A glutamate on one of the target's helices sits at the center of this site, where the antibody's heavy-chain CDR-H3 loop meets it with both backbone and side-chain hydrogen bonds. The target is a LuxR family transcriptional regulator from Chitinophagaceae, possibly a single domain of it, and the binder is an antibody Fv of 229 residues. All structures here are modeled, and every effect on binding is a prediction drawn from them, not a measurement.

Target sequence: MQTTATNRIETSLSSLSPREVEILYWIAEGKGSKEIAATLHLSVHTVQKHTKNIYRKLDVHNKIEALNKTKWLIASLYRNRN

Starting design: VH: QVQLQESGPGLVKPSETLSLTCTVSGGSIRGRPWTWIRQPPGKGLEWIGYILAEEYAVYNPSLKSRVTISVDTSKSQFSLKLSSVTAADTAVYYCATNTDPRSPYGGPMDVWGHGTTVTVSS VL: DIQMTQSPSSVSASVGDRVTITCRASQGIDSELAWYQQKPGKAPKLLIYAASRLQSGVPSRFSGSGSGTDFTLTISSLQPEDFATYYCQQAYSYPLTFGQGTKVEIK

Here is the predicted structure of the unmutated complex.
């Protein structure tokens, strides 16, 4: 199940935009909105809006819940980035 | 400099599976979003889907039941399979990726292959 | 799905003219919009990303503006090599979608 889950599209995860996946990655790195904005050359407002959209799409209320729900995706991104 | 080249049969019979390969050169296939886009003759562009980190694939819902994108890192290739084709699947097929190191997942598609024409005909 | 609608469908203009192409999204997409140029028989080429950021190597006569639902690509002084079809593309949500294209013809 976990191996197939890393190659499968869930409806809630497939609704995340490329930018939202990227912001989720940096949230997992422990960056705050200001740091993420600087890293991605986005405004802080845009990062915060994406973060709220991520939480809404995943049906979670905070960073810890979001990371727990997506830990296999985050682990996959870590393997391929560093 | 990352370069992409599509390859595969130019003619596919209705109901069969269209199978294309994109060969990646001039850079690593790892860690990039690998995207397929198509363009029917004389028409606009349609996003098919992409695969990221070899494992995270997202497909256009209009094609989702028929499409698979995969990566073979040992060959520096990623592929498209589209099953049960009809004449509506006739198009030029492009592979593309994002190479911006500061925004590798959400950045724009700044590198494209040359395109390969696929015709679905009896 | 987010529908992207471009205007006009085509435009004929003279070298040196200012050309403006618009793109409207069916819902708000913040600034998650790219512009591409496509010449016959060639792959699309990225011009503008994040609504207003110029891609490296693209001439400064190209510029983009807008946010939310209304976006504009401007060519400040049209050159003969700018004959092409231009597409906008939203990257706000899946499926990623393109406008239907605007063909720019040189008089």
């Amino acid at each position: 199940m976990q191996t197939t889950a890393t190659n499968r599209i869930e409806t809630s995860l497939s609704s995340l935009s490329p930018r939202e996946v990227e912001i989720l990655y940096w949230i997992a790195e422990g960056k705050g909105s200001k740091e993420i904005a600087a890293t991605l050359h986005l405004s802080v407002h845009t990062v915060q809006k994406h973060t709220k959209n991520i939480y809404r799409k995943l049906d979670v209320h905070n960073k810890i819940e979001a990371l727990n729900k997506t830990k296999w995706l985050i682990a996959s991104l870590y393997r391929n980035r560093n | 400099q990352v370069q992409l080249q599509e390859s595969g049969p130019g003619l596919v019979k209705p109901s069969e599976t269209l199978s294309l390969t994109c060969t990646v050169s001039g850079g690593s296939i790892r860690g990039r979003p690998w995207t397929w886009i198509r363009q029917p003759p004389g028409k606009g562009l349609e996003w098919i889907g992409y695969i990221l980190a070899e494992e995270y694939a997202v497909y256009n819902p209009s094609l989702k039941s028929r499409v698979t994108i995969s990566v073979d890192t040992s060959k520096s290739q990623f592929s498209l399979k589209l099953s049960s084709v009809t004449a509506a699947d006739t198009a030029v097929y492009y592979c593309a990726t994002n190479t911006d190191p500061r925004s590798p997942y959400g950045g724009p598609m700044d590198v494209w292959g040359h395109g390969t024409t696929v015709t679905v005909s009896s | 799905d987010i529908q992207m609608t471009q205007s006009p469908s085509s435009v004929s203009a003279s070298v040196g003219d200012r050309v403006t192409i618009t793109c409207r999204a069916s819902q708000g997409i913040d600034s998650e919009l790219a512009w591409y140029q496509q010449k016959p028989g060639k792959a699309p080429k990225l011009l503008i990303y994040a609504a207003s950021r110029l891609q490296s190597g693209v001439p400064s006569r190209f510029s983009g503006s807008g946010s939310g639902t209304d976006f504009t690509l401007t060519i400040s002084s049209l050159q003969p090599e700018d004959f092409a079809t231009y597409y906008c593309q939203q990257a706000y949500s899946y499926p990623l979608t393109f406008g239907q294209g605007t063909k720019v013809e040189i008089k």

Numbering runs sequentially along each chain and follows no antibody scheme. Binder residues are labeled heavy-chain or light-chain, and all others belong to the target.

The central glutamate is Glu22. In the starting design it hydrogen-bonds with the side chain of heavy-chain Ser103 and the backbone of heavy-chain Tyr105 and Gly106. CDR-H2 lies against Val21, Leu73, Ser76 and Leu77, while the light chain covers Arg19, His41, Lys49, His50 and Asn53. Each trial applies one or two swaps to the best design so far, called the incumbent, and is judged against it.

Trial 1 combines heavy-chain Y50I and Y105R, and the pair is a predicted loss for binding. Heavy-chain Tyr50, in CDR-H2, only grazes Pro18, whereas heavy-chain Tyr105 rests against Glu22, Tyr25, Leu77 and Arg81. The variant cannot be placed reliably on the target. An arginine would give up the ring's packing and bring positive charge near Arg81, but either swap could be responsible.

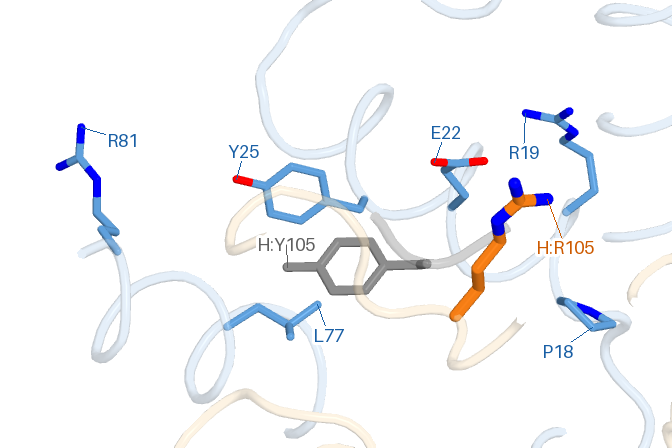
Heavy-chain Y105R beside target Glu22, Tyr25, Leu77 and Arg81, with the old side chain in gray, the new one in orange and target residues in blue. In every panel, a dashed line is a polar contact in that particular model; the text goes by what most predictions agree on, which may be fewer bonds.

When light-chain R53K is introduced in trial 2, predicted binding is essentially unchanged. Arginine and lysine at this CDR-L2 position both lie against His41, which suggests that a long, basic side chain serves with or without a guanidinium group. The starting design remains the incumbent.

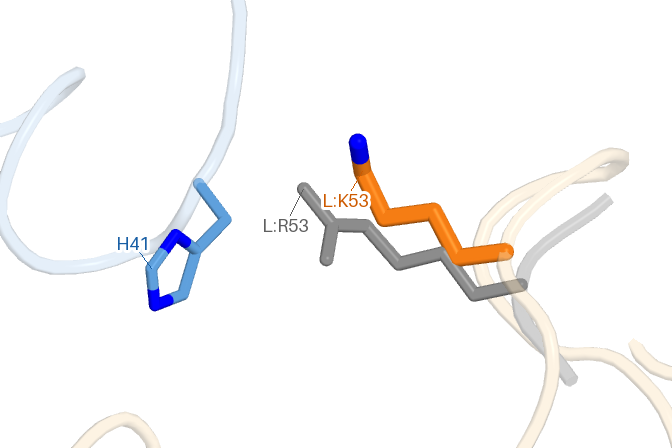
Light-chain R53K next to target His41.

For modeled binding, heavy-chain P104E in trial 3 is very harmful. The CDR-H3 proline makes only glancing contact with Glu22 and Arg81, yet its replacement leaves no dependable model of the complex. Proline restricts the backbone and may hold its neighbors in position around Glu22. A glutamate would relax that restraint and might also repel Glu22.

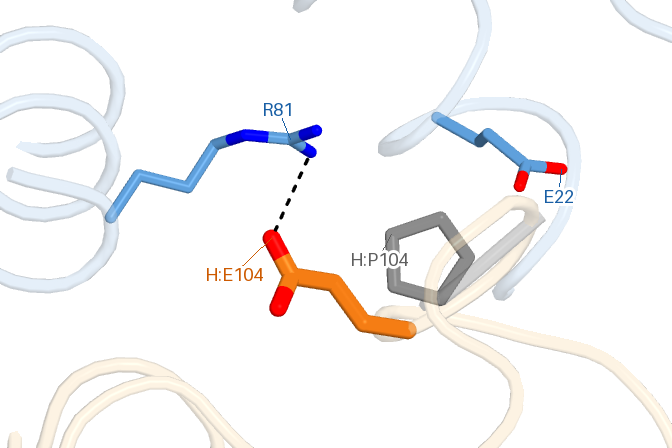
Heavy-chain P104E near target Glu22 and Arg81.

Trial 4 pairs heavy-chain L52G with light-chain Y94R, a large predicted loss for binding. Heavy-chain Leu52 packs against Leu77, and light-chain Tyr94, in CDR-L3, covers Leu16 and Ser17. With both replaced, the binding orientation is uncertain. Glycine removes a hydrophobic contact and arginine puts a flexible, charged group where a ring lay, but their effects cannot be separated.

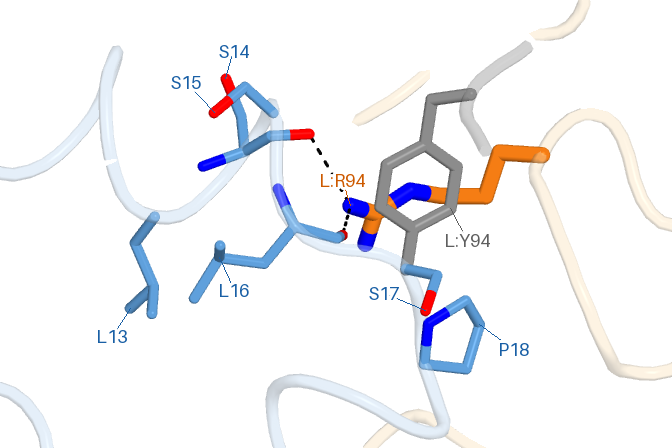
Light-chain Y94R along the target segment from Leu13 to Pro18.

With heavy-chain G31L in the incumbent, trial 5 shows weaker predicted binding. This CDR-H1 glycine just brushes Asn80, and the leucine variant has no well-defined fit. So light a contact does not explain the result. The loop may need glycine's backbone freedom, or there may be little room for a side chain.

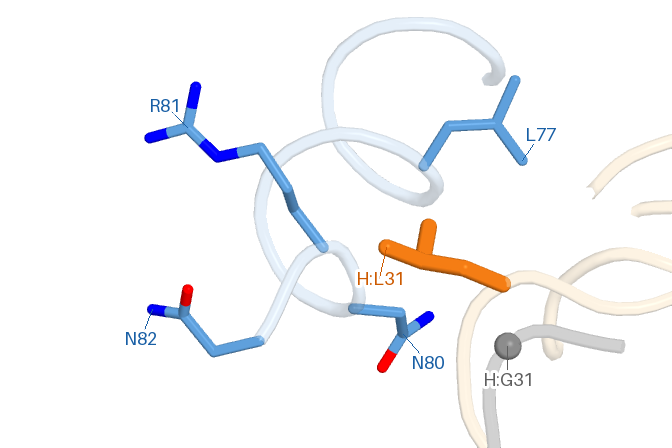
Heavy-chain G31L near target Leu77, Asn80, Arg81 and Asn82.

In trial 6, heavy-chain L52M is harmful to computed binding. The leucine's contact with Leu77 gives way to a complex that cannot be modeled with confidence. Methionine is also hydrophobic, so this spot seems to depend on shape, with a compact, branched side chain fitting better than a long, flexible one.

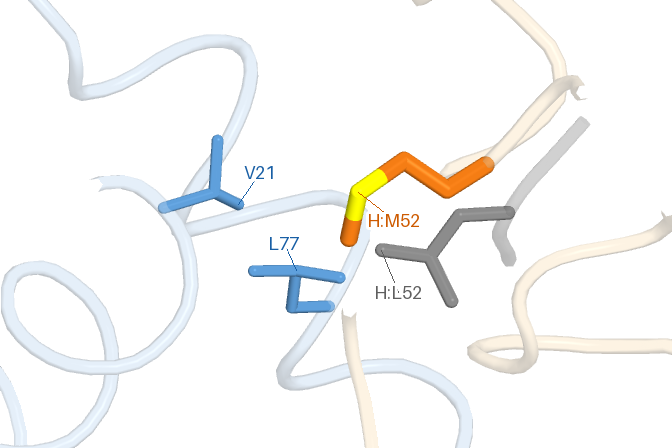
Heavy-chain L52M facing target Val21 and Leu77.

Heavy-chain R102I, in trial 7, is a non-event for predicted binding. The CDR-H3 arginine hydrogen-bonds to His41, while the isoleucine bonds to Arg81 through its backbone and the antibody shifts on the target. Heavy-chain Tyr105 gains contact with Val21. Heavy-chain Tyr56 loses both Val21 and its bond to the Leu13 backbone, and heavy-chain Ser103 loses its bond to Glu22. The His41 bond thus appears dispensable, but the swap is not kept.

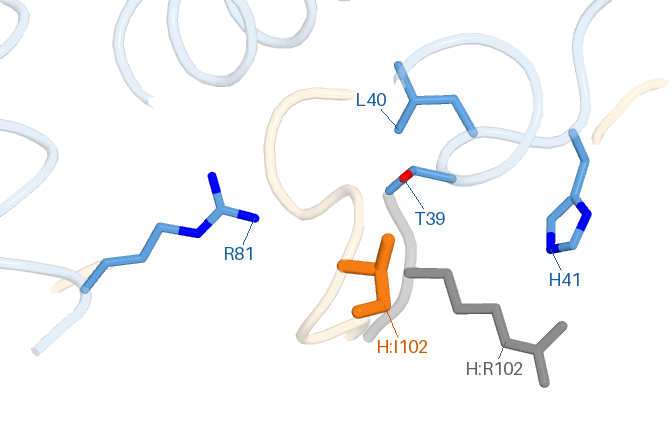
Heavy-chain R102I with target Thr39, Leu40, His41 and Arg81.

When light-chain S93D enters the incumbent in trial 8, predicted binding improves. The CDR-L3 serine scarcely reaches Ser17, whereas the aspartate forms a salt bridge with Lys57. It also comes close to the like-charged Glu20, but the attraction apparently outweighs the repulsion. This variant becomes the incumbent.

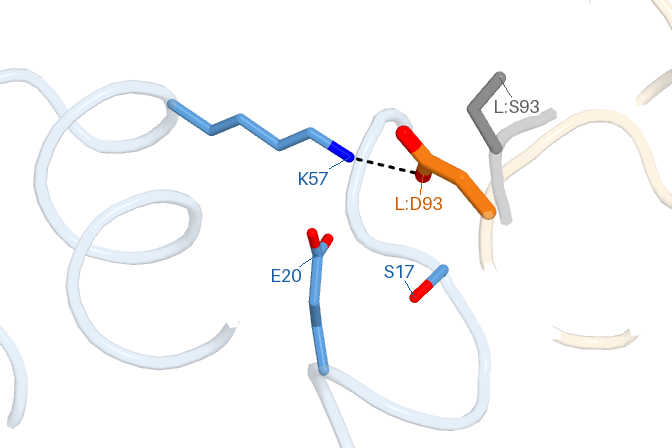
Light-chain S93D among target Ser17, Glu20 and Lys57.

For predicted binding, heavy-chain R102K and G107S together are harmful in trial 9. In the current incumbent, heavy-chain Arg102 only skims Thr39, Leu40 and His41, and the lysine is similarly loose near Glu22, Trp26, Thr39 and Leu40. Heavy-chain Gly107 lightly touches Glu22, while the serine holds no steady contact. Farther away, heavy-chain Tyr56 loses its packing against Leu13 and Ser14, and heavy-chain Val58 loses Ser14. A change in CDR-H3 shape may spread across the interface, though neither swap is isolated.

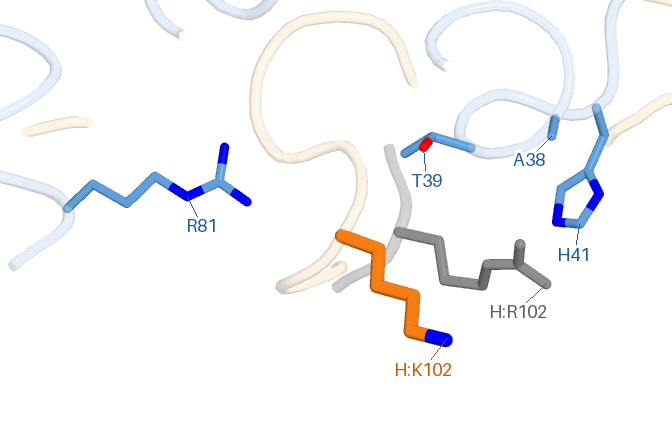
Heavy-chain R102K with target Ala38, Thr39, His41 and Arg81.

Heavy-chain Y105H, in trial 10, is a large loss for modeled binding. The tyrosine packs against Glu22, Tyr25 and Leu77, and histidine in its place yields no trustworthy arrangement. Histidine could in principle make the same backbone bond to Glu22, so the likelier cause is that its smaller, more polar ring covers this partly hydrophobic patch poorly.

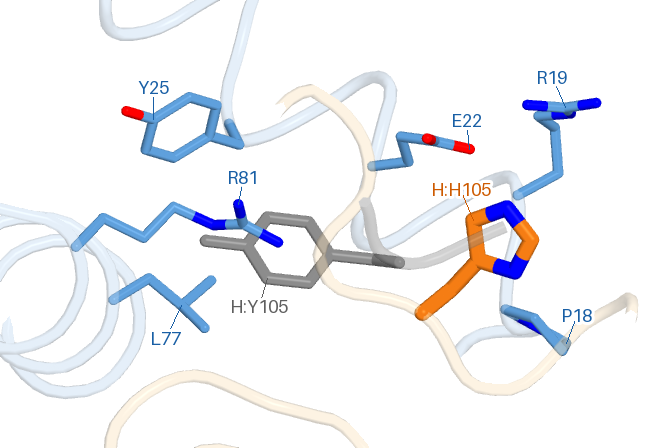
Heavy-chain Y105H facing target Glu22, Tyr25, Leu77 and Arg81.

When heavy-chain P104L is introduced in trial 11, predicted binding is greatly weakened. The proline has only marginal contact with Glu22, and again its removal leaves the complex unresolved. Since an acidic and a hydrophobic replacement both fare badly, loss of proline's backbone geometry is a better explanation than charge.

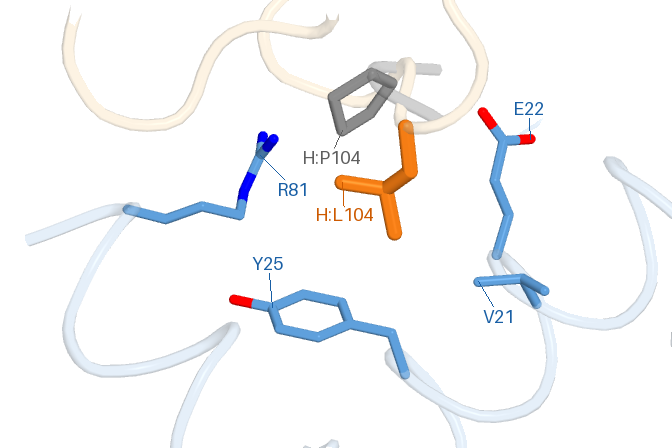
Heavy-chain P104L near target Val21, Glu22, Tyr25 and Arg81.

Trial 12 combines heavy-chain R30K and Y105F, which together are inconsequential for computed binding. The CDR-H1 lysine lies against Asn80 as the arginine does. The phenylalanine keeps the backbone bond to Glu22 and the packing against Glu22, Tyr25 and Leu77, and it also reaches Arg81. The six-membered ring therefore seems to matter more than the hydroxyl. The incumbent is unchanged.

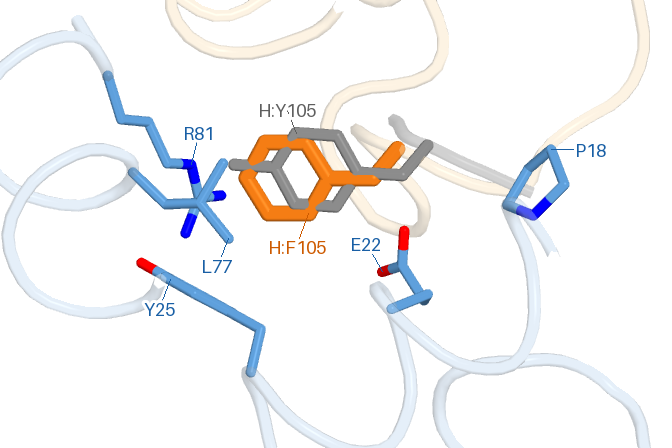
Heavy-chain Y105F against target Glu22, Tyr25, Leu77 and Arg81.

Heavy-chain Y56F with R102L, in trial 13, is a large predicted loss for binding. Heavy-chain Tyr56, in CDR-H2, hydrogen-bonds to the backbone of Leu13 and Leu16 and packs among Leu13, Ser14, Val21 and Leu73. Heavy-chain Arg102 has only faint contacts around His41. The variant has no convincing placement. The earlier tolerance of isoleucine at heavy-chain position 102 casts suspicion on the missing tyrosine hydroxyl, but this pair cannot establish that.

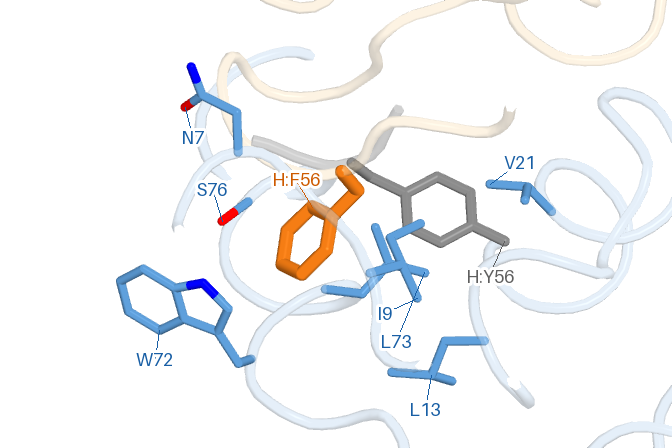
Heavy-chain Y56F among target Leu13, Val21, Trp72, Leu73 and Ser76.

With heavy-chain Y56R alone, trial 14 gives much weaker predicted binding. The tyrosine's backbone partners and hydrophobic neighbors are those just described, and the arginine variant cannot be positioned with any certainty. Arginine can donate hydrogen bonds, but it probably cannot match a rigid ring that packs against Val21 and Leu73 while directing a hydroxyl at the target backbone.

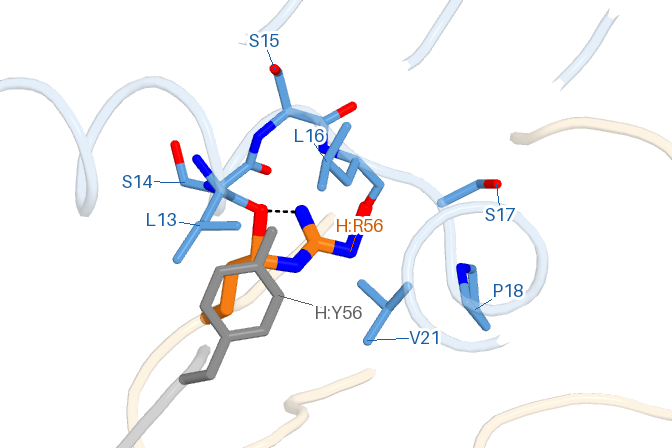
Heavy-chain Y56R beside target Leu13, Ser14, Leu16 and Val21.

For modeled binding, heavy-chain S103Y and Y105D in trial 15 are very harmful. Heavy-chain Ser103 hydrogen-bonds to Arg19 and Glu22, and heavy-chain Tyr105 covers Glu22, Tyr25 and Leu77. No reliable complex emerges after the swaps. A tyrosine may be too bulky for the serine's place, and an aspartate trades the ring for negative charge beside Glu22. Either could account for the result.

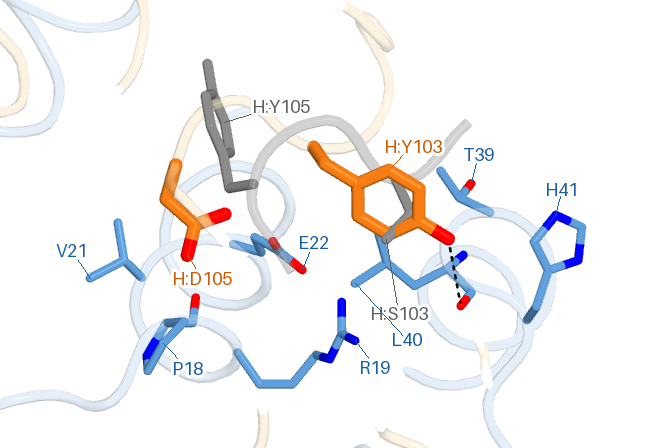
Heavy-chain Y105D and S103Y near target Arg19, Val21, Glu22, Leu40 and His41.

Light-chain A50V, in trial 16, is a large predicted gain for binding. The CDR-L2 alanine has no consistent contact with the target, while the valine lightly touches Arg19, Leu40, His41 and Leu42. Interactions seen in the starting design also return: light-chain Asp30 packs against Lys49 and forms a salt bridge with it, and light-chain Tyr92 hydrogen-bonds to Asn53. The valine's own contacts are slight for such an effect, so it may work by filling a small gap and steadying the light chain. It joins light-chain Asp93 in the incumbent.

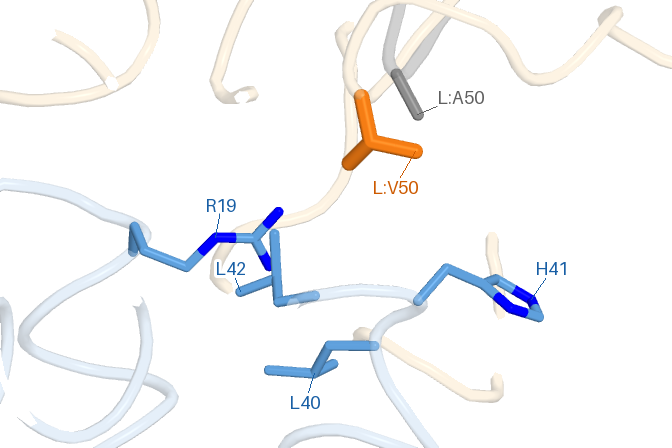
Light-chain A50V near target Arg19, Leu40, His41 and Leu42.

When heavy-chain Y105F and light-chain Y94N are introduced together in trial 17, predicted binding improves. The phenylalanine preserves the tyrosine's contacts with Glu22, Tyr25 and Leu77. Light-chain Tyr94 lies against Ser15 and Ser17, whereas the asparagine keeps Ser17 and hydrogen-bonds to the backbone of Ser15 and Leu16. Heavy-chain Tyr56 exchanges Val21 for Trp72, heavy-chain Ala53 leaves Ser76, and heavy-chain Gly31 loses a backbone bond with Asn80. An amide suits an exposed loop backbone, making the asparagine a plausible source of the gain, although it is never tested alone. Both swaps are kept.

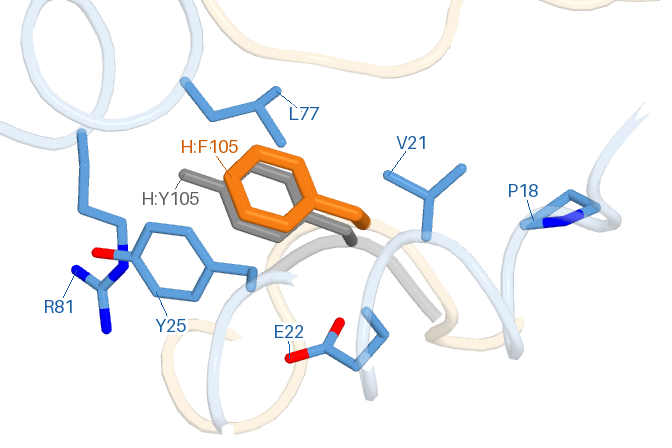
Heavy-chain Y105F with target Val21, Glu22, Tyr25, Leu77 and Arg81.

The best design overall carries heavy-chain Y105F and light-chain A50V, S93D and Y94N. Its interface is modeled with confidence, and its predicted binding is far better than that of the starting design.

Final design: VH: QVQLQESGPGLVKPSETLSLTCTVSGGSIRGRPWTWIRQPPGKGLEWIGYILAEEYAVYNPSLKSRVTISVDTSKSQFSLKLSSVTAADTAVYYCATNTDPRSPFGGPMDVWGHGTTVTVSS VL: DIQMTQSPSSVSASVGDRVTITCRASQGIDSELAWYQQKPGKAPKLLIYVASRLQSGVPSRFSGSGSGTDFTLTISSLQPEDFATYYCQQAYDNPLTFGQGTKVEIK

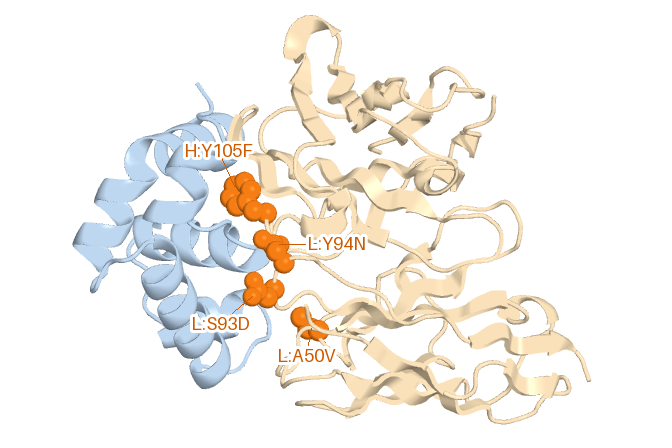
The final complex, with the target in pale blue, the binder in pale orange and side chains that differ from the start as orange spheres.

The predictions favor a binder that holds Glu22 with an intact CDR-H3: a small hydrogen-bonding serine at heavy-chain 103, proline at 104, and phenylalanine or tyrosine at 105 against Tyr25 and Leu77. They also favor heavy-chain Leu52 on Val21 and Leu77, heavy-chain Tyr56 between Leu73 and the Leu16 backbone, and glycine at heavy-chain 31. Heavy-chain 102 and light-chain 53, both near His41, appear more forgiving.

On the light chain, the models favor a small branched hydrophobe at 50 and aspartate at 93 opposite Lys57. Asparagine at 94 suits the Ser15 and Leu16 backbone, on the evidence of a paired swap. Light-chain Asp30 and Glu32 supply further negative charge for Lys49 and Arg19, though neither is varied. The changes to avoid, by these predictions, are replacing heavy-chain Pro104, adding bulk at heavy-chain 31, altering the shape of heavy-chain Leu52, and putting charged or more polar side chains in place of the rings at heavy-chain 56 and 105.